The target is a polyketide cyclase from Bacteroidales, or possibly one domain of it.

Target sequence: MDKQIKSTICATLNCNIQTVWKVVTSLNDYSWRSDIVSISFSDKRHFTERNSDDIITHFIVRVFEPYSQYSFDLDNKNLYGTWTGYFKQVDTKTEIKFIEMISVKKWWLYPFAKWYLKKQQKQYVSDLQRKCERYE

Starting nanobody, numbered sequentially along the chain: QVQLQESGGGLVQAGGSLRLSCAASGTTSSIDVMGWYRQAPGKERELVAGIPSDGNTIYADSVKSRFTISRDNAKNTVYLQMNSLKPEDTAVYYCAAIIFASGPRQYWGQGTQVTVSS

Predicted starting complex, target first:
Amino acid sequence: MDKQIKSTICATLNCNIQTVWKVVTSLNDYSWRSDIVSISFSDKRHFTERNSDDIITHFIVRVFEPYSQYSFDLDNKNLYGTWTGYFKQVDTKTEIKFIEMISVKKWWLYPFAKWYLKKQQKQYVSDLQRKCERYE
Amino acid sequence: QVQLQESGGGLVQAGGSLRLSCAASGTTSSIDVMGWYRQAPGKERELVAGIPSDGNTIYADSVKSRFTISRDNAKNTVYLQMNSLKPEDTAVYYCAAIIFASGPRQYWGQGTQVTVSS
């Protein structure tokens, strides 16, 4: 019924893996994200993001393997699915691979969902690259 | 709140052409996708064509090579050139706008009737 769309982005970041891991997994420091206003959490496994348009996305962490893999379920009024991040130290840099597997709740969204996911992934990685450059 | 105003529908003989227009107003945000959907009597609303602001156009298979979508971002206006019209193209055509931001929102126009007679 719900068709699933997969979108993957790979990049090499000019930060060591400890820094990248801390930035990606922090629930307290999200100022580097251009697309959200706040994060609220009751514990490290459950959190929500509010964006500038007041859309609330709920997250449940499924995998937390430091410096290797971070994965969570996500759900909001328009879509749901999983996000998985893989991390690998290569010399002084970090290679990342972020995968989203998303089902859309709105039929009119499906034809454009892959374009949307790719655009969102590019913005996220661009924000992350910018944050890493400020530490290095 | 986005408001969409369609124009250009009407009655045309098979083999003829029509050009639909849709202007968007009432938004401070960039519109990520503009497009056209249609609904024939007794059928579900379906995608006809869509044009992302910086991506490839998407067409339904049934209209490829016959319909052309285009967009004037400065005017927030989308156009659908419909050539070689067939009776099965008869439907209400709805303009659509999608703003993705952090969560997708869809806006619809009121629709314009296209009737293709044989």
């Amino acid at each position: 019924m719900d068709k699933q769309i997969k979108s993957t982005i790979c990049a090499t970041l000019n930060c060591n893996i400890q820094t990248v891991w801390k930035v990606v997994t922090s629930l307290n420091d999200y100022s580097w994200r251009s697309d959200i206003v706040s994060i609220s959490f009751s514990d490290k496994r459950h959190f929500t993001e509010r964006n500038s348009d007041d859309i609330i996305t709920h997250f449940i962490v499924r995998v937390f393997e430091p410096y290797s893999q971070y994965s969570f379920d996500l759900d909001n009024k328009n879509l749901y699915g999983t996000w998985t991040g893989y991390f690998k130290q290569v010399d002084t840099k970090t290679e990342i691979k972020f995968i989203e597997m998303i089902s859309v709740k709105k039929w009119w969204l499906y034809p454009f969902a892959k374009w949307y996911l790719k655009k969102q992934q590019k913005q996220y990685v661009s924000d992350l690259q910018r944050k890493c450059e400020r530490y290095e | 709140q986005v408001q969409l105003q369609e124009s250009g529908g009407g009655l045309v003989q098979a083999g003829g052409s029509l050009r639909l227009s849709c202007a968007a107003s009432g938004t401070t945000s960039s519109i990520d996708v503009m497009g056209w959907y249609r609904q024939a009597p007794g059928k579900e609303r379906e995608l006809v064509a869509g044009i992302p602001s910086d991506g490839n156009t998407i067409y339904a298979d049934s209209v490829k090579s016959r319909f052309t979508i285009s967009r004037d971002n400065a005017k927030n206006t989308v156009y659908l050139q419909m050539n070689s019209l067939k009776p099965e193209d008869t439907a209400v055509y709805y303009c659509a706008a999608i703003i993705f931001a952090s969560g997708p929102r869809q806006y619809w126009g009121q629709g314009t009737q296209v009737t293709v007679s044989s």

All structures and outcomes here are computed, not measured, so real binding may differ.

## Step 1: Arg105→His

Problem: Binder Arg105, in the CDR3 loop, only brushes target Asp53 and Trp108. What does Arg105→His do?

Solution: Predicted binding is unchanged, so the starting design remains the reference, the best design so far. Histidine grazes target Lys77 and Trp108, apparently trading one marginal arrangement for another.

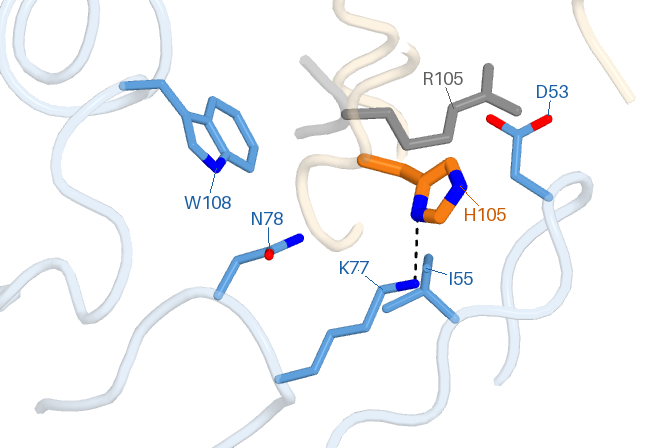
Arg105→His near target Asp53, Lys77 and Trp108, with the old side chain gray, the new one orange and target residues blue. Here and below, any dashes link polar atoms that lie close in one sampled model; some don't hold up in repeat predictions, and the text doesn't count them.

## Step 2: Gly50→Tyr

Problem: Binder Gly50, in CDR2, lies just within reach of target Phe112. How does Gly50→Tyr fare?

Solution: It scores below the reference and is dropped. The nanobody can no longer be placed reliably on the target. Glycine has no side chain, and probably leaves space for Phe112 that a tyrosine would crowd.

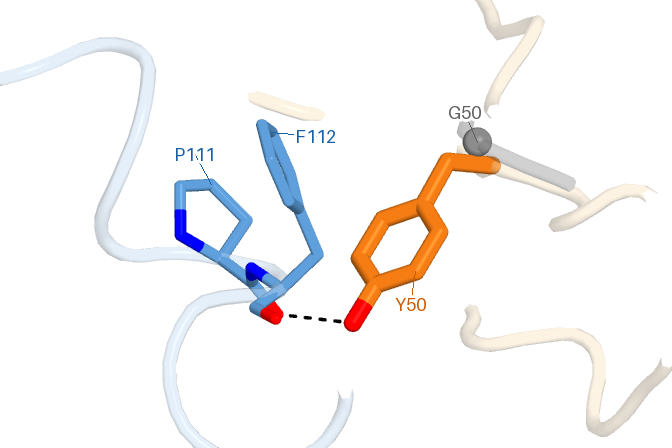
Gly50→Tyr beside target Pro111 and Phe112.

## Step 3: Ala101→Arg

Problem: Binder Ala101, in CDR3, makes slight contact with target Asp53. What follows from Ala101→Arg?

Solution: Predicted binding stays level, and the reference stands. Arginine could in principle pair with the acidic Asp53, but it only skims that residue. A nearby opposite charge does not guarantee a salt bridge.

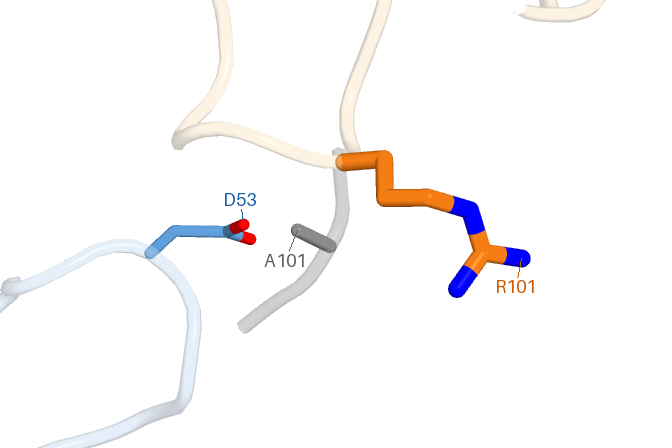
Ala101→Arg with target Asp53.

## Step 4: Ser102→Gln

Problem: Binder Ser102, in CDR3, hydrogen-bonds to the backbone of target Asp35, rests against Asn51, and bonds to Tyr116 through its own backbone. What is the effect of Ser102→Gln?

Solution: The variant scores about level with the reference and is not kept. Glutamine gives up those contacts and leans on target Asp53, which suggests that the serine's bonds contribute little in this design.

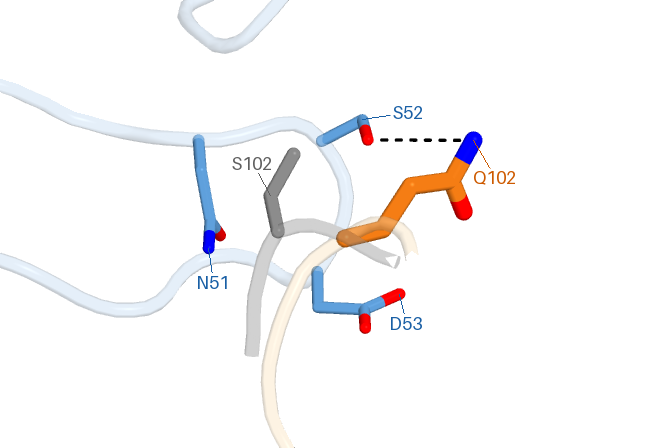
Ser102→Gln near target Asn51, Ser52 and Asp53, with the old binder laid onto the new pose.

## Step 5: Phe100→Gln

Problem: Binder Phe100, in CDR3, sits against target Leu109, Trp115 and Tyr116. How does Phe100→Gln compare?

Solution: Predicted binding is unchanged, and phenylalanine stays. Glutamine retains only the contact with Tyr116. Losing an aromatic ring from a hydrophobic patch is often costly, and the contacts do not explain why it is tolerated here.

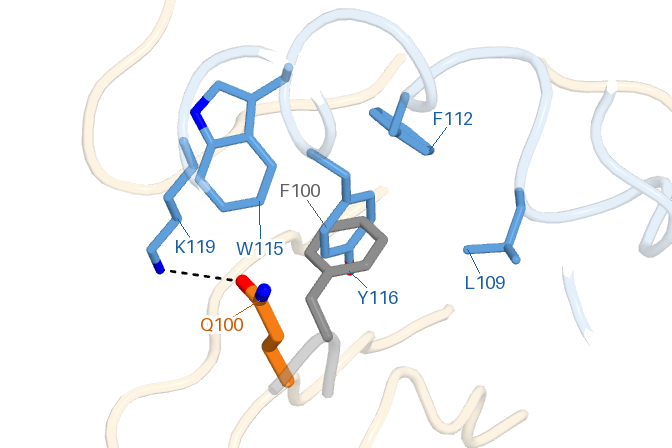
Phe100→Gln among target Leu109, Phe112, Trp115, Tyr116 and Lys119.

## Step 6: Phe100→Ala

Problem: Phe100→Ala trims the binder side chain lying on target Leu109, Trp115 and Tyr116 to a methyl group. What happens?

Solution: The design scores about the same as the reference, which is retained. Like glutamine, alanine touches only Tyr116. Together these substitutions suggest that the ring adds little with the loop in its present arrangement.

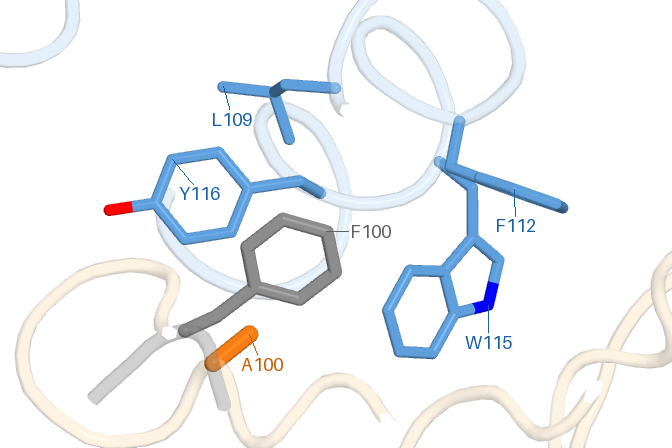
Phe100→Ala among target Leu109, Phe112, Trp115 and Tyr116.

## Step 7: Val33→Tyr

Problem: Binder Val33, in CDR1, nestles against target Phe112 and Trp115. What does Val33→Tyr bring?

Solution: Predicted binding is weaker, so valine is kept. No dependable binding position emerges for the variant. A compact hydrophobic side chain suits these aromatic neighbours, and tyrosine is probably too large for the space beside them.

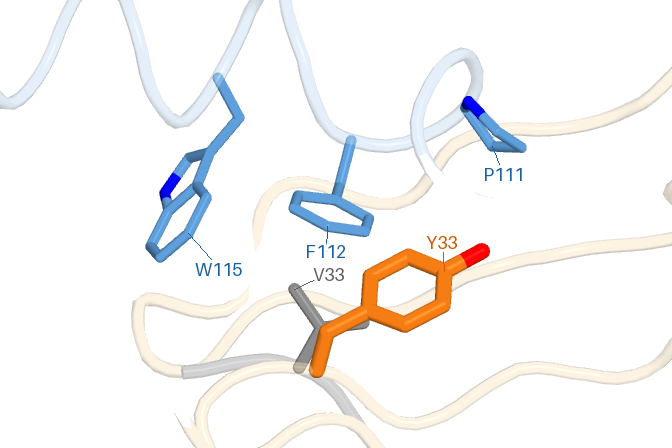
Val33→Tyr beside target Pro111, Phe112 and Trp115.

## Step 8: Ser102→Gly

Problem: Binder Ser102 contacts target Asp35, Asn51 and Tyr116. What happens when Ser102→Gly removes its side chain?

Solution: Predicted binding is unchanged, as is the reference. Glycine makes a backbone hydrogen bond to target Asp53 instead. At this stage the loop tip seems able to settle in several comparable ways.

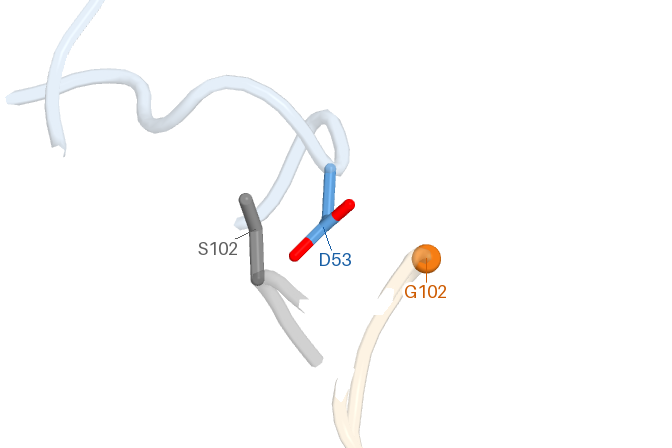
Ser102→Gly near target Asp53, with the old binder laid onto the new pose.

## Step 9: Gly55→Val

Problem: Binder Gly55, in CDR2, grazes target Trp115. How does Gly55→Val score?

Solution: It comes out about even with the reference and is set aside. Valine finds no consistent partner on the target, so the position probably lies at the rim, where added hydrophobic bulk has nothing to cover.

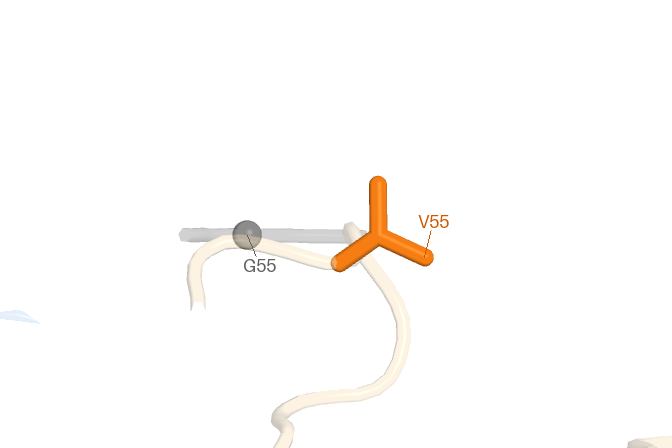
Gly55→Val, with the old binder laid onto the new pose and no target residue close enough to draw.

## Step 10: Arg105→Asn

Problem: Binder Arg105 has only glancing contact with target Asp53 and Trp108. What does Arg105→Asn change?

Solution: Predicted binding is greatly improved, and this design becomes the reference. Asn105 hydrogen-bonds to target Asn78 and Trp108 and rests on Leu109. Its short amide can both donate and accept hydrogen bonds, and seems to fit where arginine and histidine do not.

The surrounding loop adjusts. Binder Phe100 leaves target Trp115, meets Phe112 and Ala113, and bonds to Asn78 through its backbone, as Ser102 now does too. Binder Ile98 loses contact with target Trp108, and Pro104 no longer leans on Asn78. The gain may come from anchoring CDR3 as a whole.

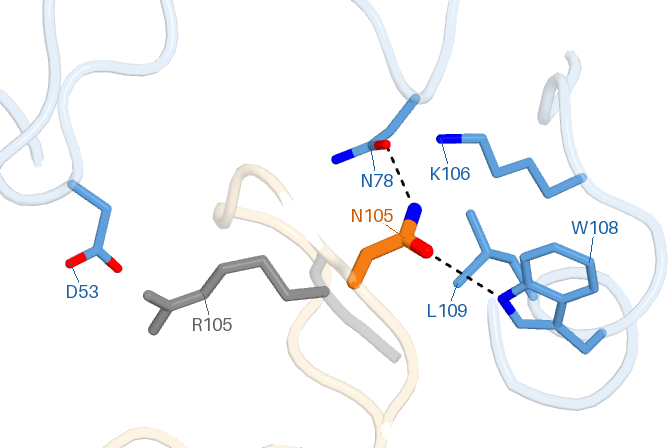
Arg105→Asn among target Asp53, Asn78, Lys106, Trp108 and Leu109.

## Step 11: Ser102→Asp

Problem: In the new reference, the backbone of binder Ser102 hydrogen-bonds to target Asn78. What is the result of Ser102→Asp?

Solution: Predicted binding is much weaker, and the substitution is rejected. Aspartate merely brushes target Lys77, while binder Asn105 loses its hold on target Asn78, Trp108 and Leu109. A negative charge near target Asp53 may push the loop out of place.

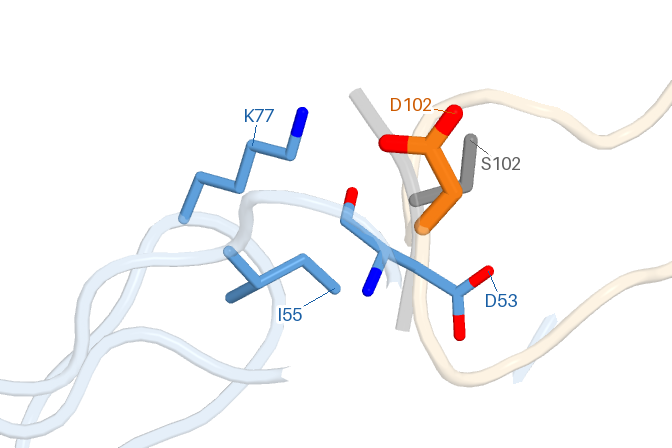
Ser102→Asp near target Asp53, Ile55 and Lys77.

## Step 12: Ser102→Glu

Problem: Ser102→Glu puts a longer acidic side chain on the binder residue whose backbone bonds to target Asn78. How does it fare?

Solution: It scores far below the reference, so serine stays. Glutamate makes no lasting contact. Binder Phe100 parts from target Ala113, Ala101 loses a backbone bond to Asn51, and Asn105 loses its bond to target Trp108. Charge or bulk could be responsible, since target Asp35 and Glu49 lie nearby and the newly anchored loop may have little freedom to adapt.

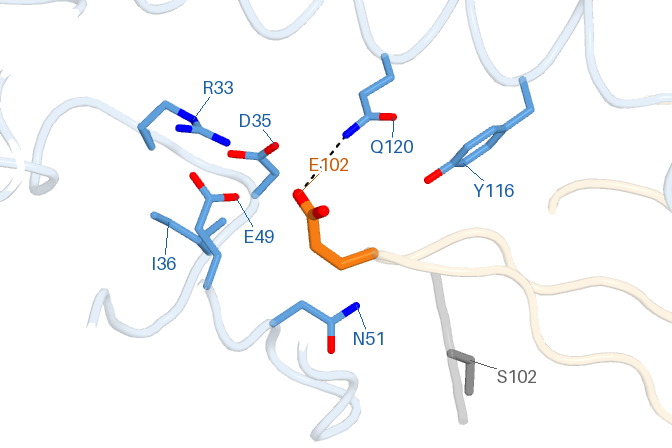
Ser102→Glu near target Arg33, Asp35, Glu49, Asn51 and Tyr116, with the old binder laid onto the new pose.

## Step 13: Asn105→Leu

Problem: Binder Asn105 hydrogen-bonds to target Asn78 and Trp108 and touches Leu109. What does Asn105→Leu do?

Solution: Predicted binding is reduced, and asparagine is retained. Leucine keeps no regular contact with the target, and the bond from binder Ser102 to target Asn78 disappears. Leucine is similar in size but has no side-chain hydrogen-bonding groups, which points to the amide as the useful feature.

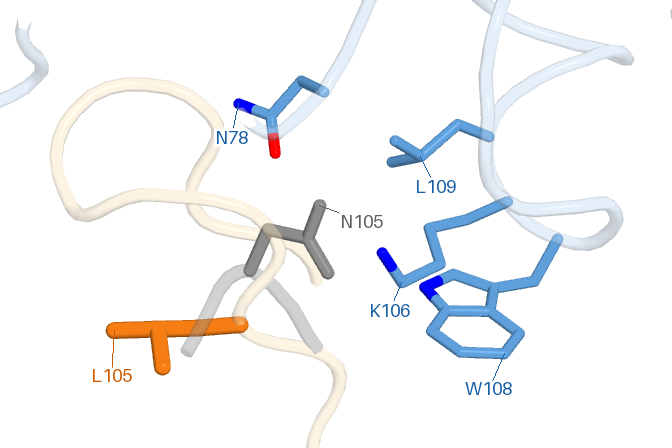
Asn105→Leu among target Asn78, Lys106, Trp108 and Leu109.

## Step 14: Phe100→Gln

Problem: Binder Phe100 now lies against target Leu109, Phe112, Ala113 and Tyr116, with a backbone bond to Asn78. How does Phe100→Gln fare in this setting?

Solution: Predicted binding is sharply reduced, and the reference holds. The nanobody shifts, leaving glutamine only grazing target Asp53 and Lys119. Binder Ser102 and Asn105 lose their hydrogen bonds. New contacts, from binder Pro104 to target Asn78 and Leu109 and between the Trp108 residues of the two chains, do not compensate.

The same substitution is neutral in step 5. The likely difference is that the ring now supports the loop arrangement that comes with Asn105, so a residue's value depends on its neighbours.

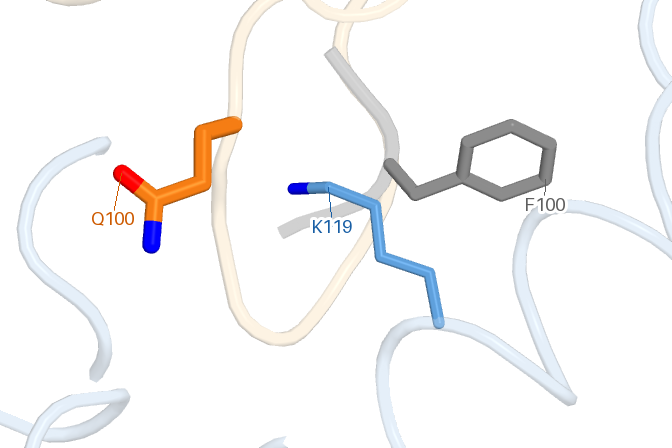
Phe100→Gln near target Lys119, with the old binder laid onto the new pose.

## Step 15: Pro52→Trp

Problem: Binder Pro52, in CDR2, rests on target Trp115. What comes of Pro52→Trp?

Solution: The variant scores far below the reference and is discarded. Its placement on the target becomes uncertain. Proline offers a small, rigid surface for the target's ring, and tryptophan may overfill the site or alter the shape of CDR2.

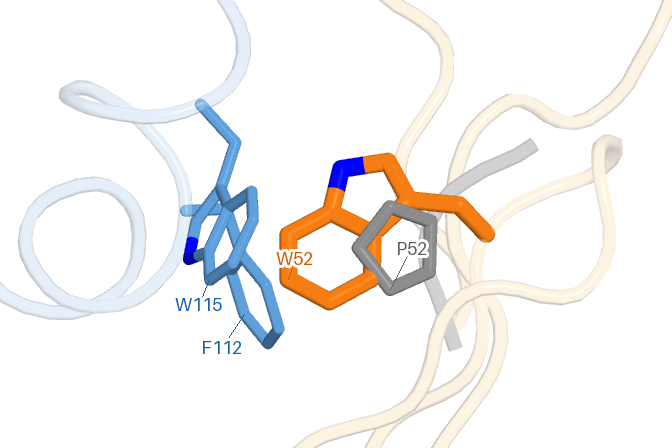
Pro52→Trp beside target Phe112 and Trp115.

## Step 16: Ser102→Thr

Problem: Ser102→Thr keeps the hydroxyl and adds a methyl group where the binder's backbone bonds to target Asn78. What is the outcome?

Solution: Predicted binding is weaker, though less so than with the acidic residues, and serine remains. Threonine leans on target Asp53, while binder Asn105 swaps its bond to target Trp108 for one to Lys106. Charge alone therefore cannot explain this position. Tolerant in the starting design, it seems sensitive even to modest branching once Asn105 is present.

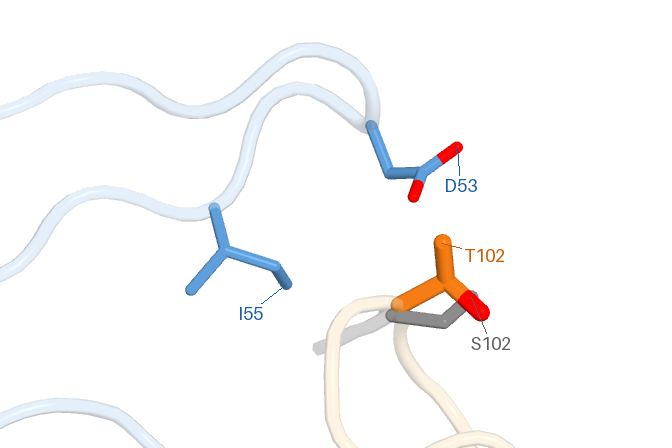
Ser102→Thr near target Asp53 and Ile55.

## Step 17: Gln106→Val

Problem: Binder Gln106, in CDR3, lies against target Trp108 and hydrogen-bonds to it. What does Gln106→Val do?

Solution: Predicted binding is much stronger, and the variant becomes the reference. Valine gives up the hydrogen bond but stays against target Trp108, which the binder's framework Trp108 now also touches. A compact nonpolar side chain probably suits the ring better than flexible glutamine, and may leave room for the tryptophans to meet.

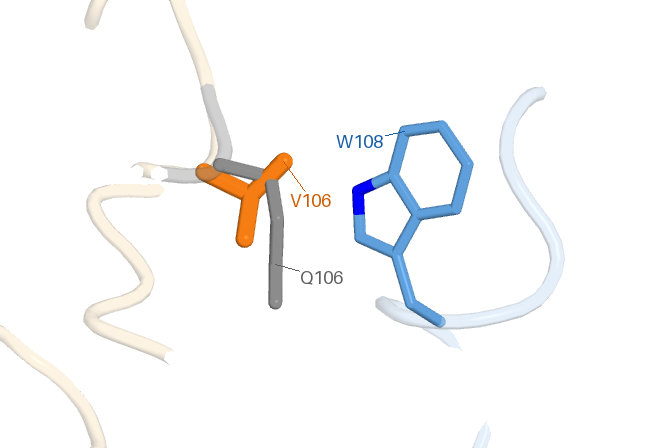
Gln106→Val against target Trp108.

## The final design

The best design carries Arg105→Asn and Gln106→Val. It scores far above the starting nanobody, and its interface is predicted with confidence.

Final sequence: QVQLQESGGGLVQAGGSLRLSCAASGTTSSIDVMGWYRQAPGKERELVAGIPSDGNTIYADSVKSRFTISRDNAKNTVYLQMNSLKPEDTAVYYCAAIIFASGPNVYWGQGTQVTVSS

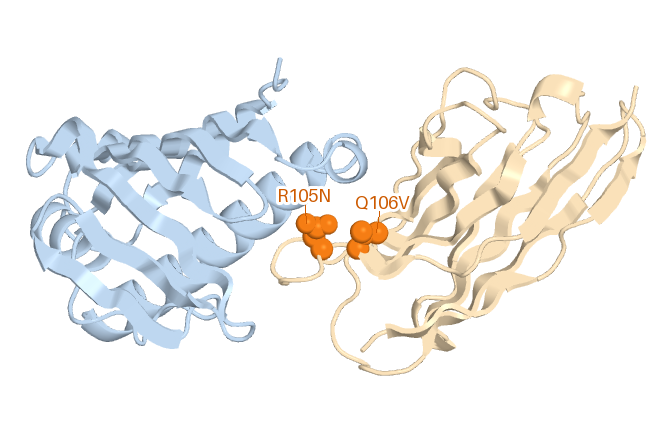
The final complex, with the target pale blue, the binder pale orange and the side chains that differ from the start as orange spheres.

## What this target wants

The predictions favor a binder that covers the target's aromatic helical surface with closely fitting side chains. Binder Val33, Leu47, Ile58 and Ile98 meet target Phe112, while Val33, Pro52 and Asp54 meet Trp115, and Asp32 forms a salt bridge with Lys119. Framework Tyr37 and Arg45 cover target Trp107. Of these binder positions, only 33 and 52 are tested by substitution.

In CDR3, the predictions favor a short amide at 105 to bond with target Asn78 and Trp108, and a compact hydrophobic residue at 106 against that tryptophan. With Asn105 present, they also favor phenylalanine at 100 against target Leu109, Phe112, Ala113 and Tyr116, and serine at 102, within a stretch whose backbone bonds to target Asn51, Lys77 and Asn78.

They disfavor large aromatics at binder positions 33, 50 and 52 and, in the anchored loop, glutamine at 100, acidic or branched residues at 102, and leucine at 105.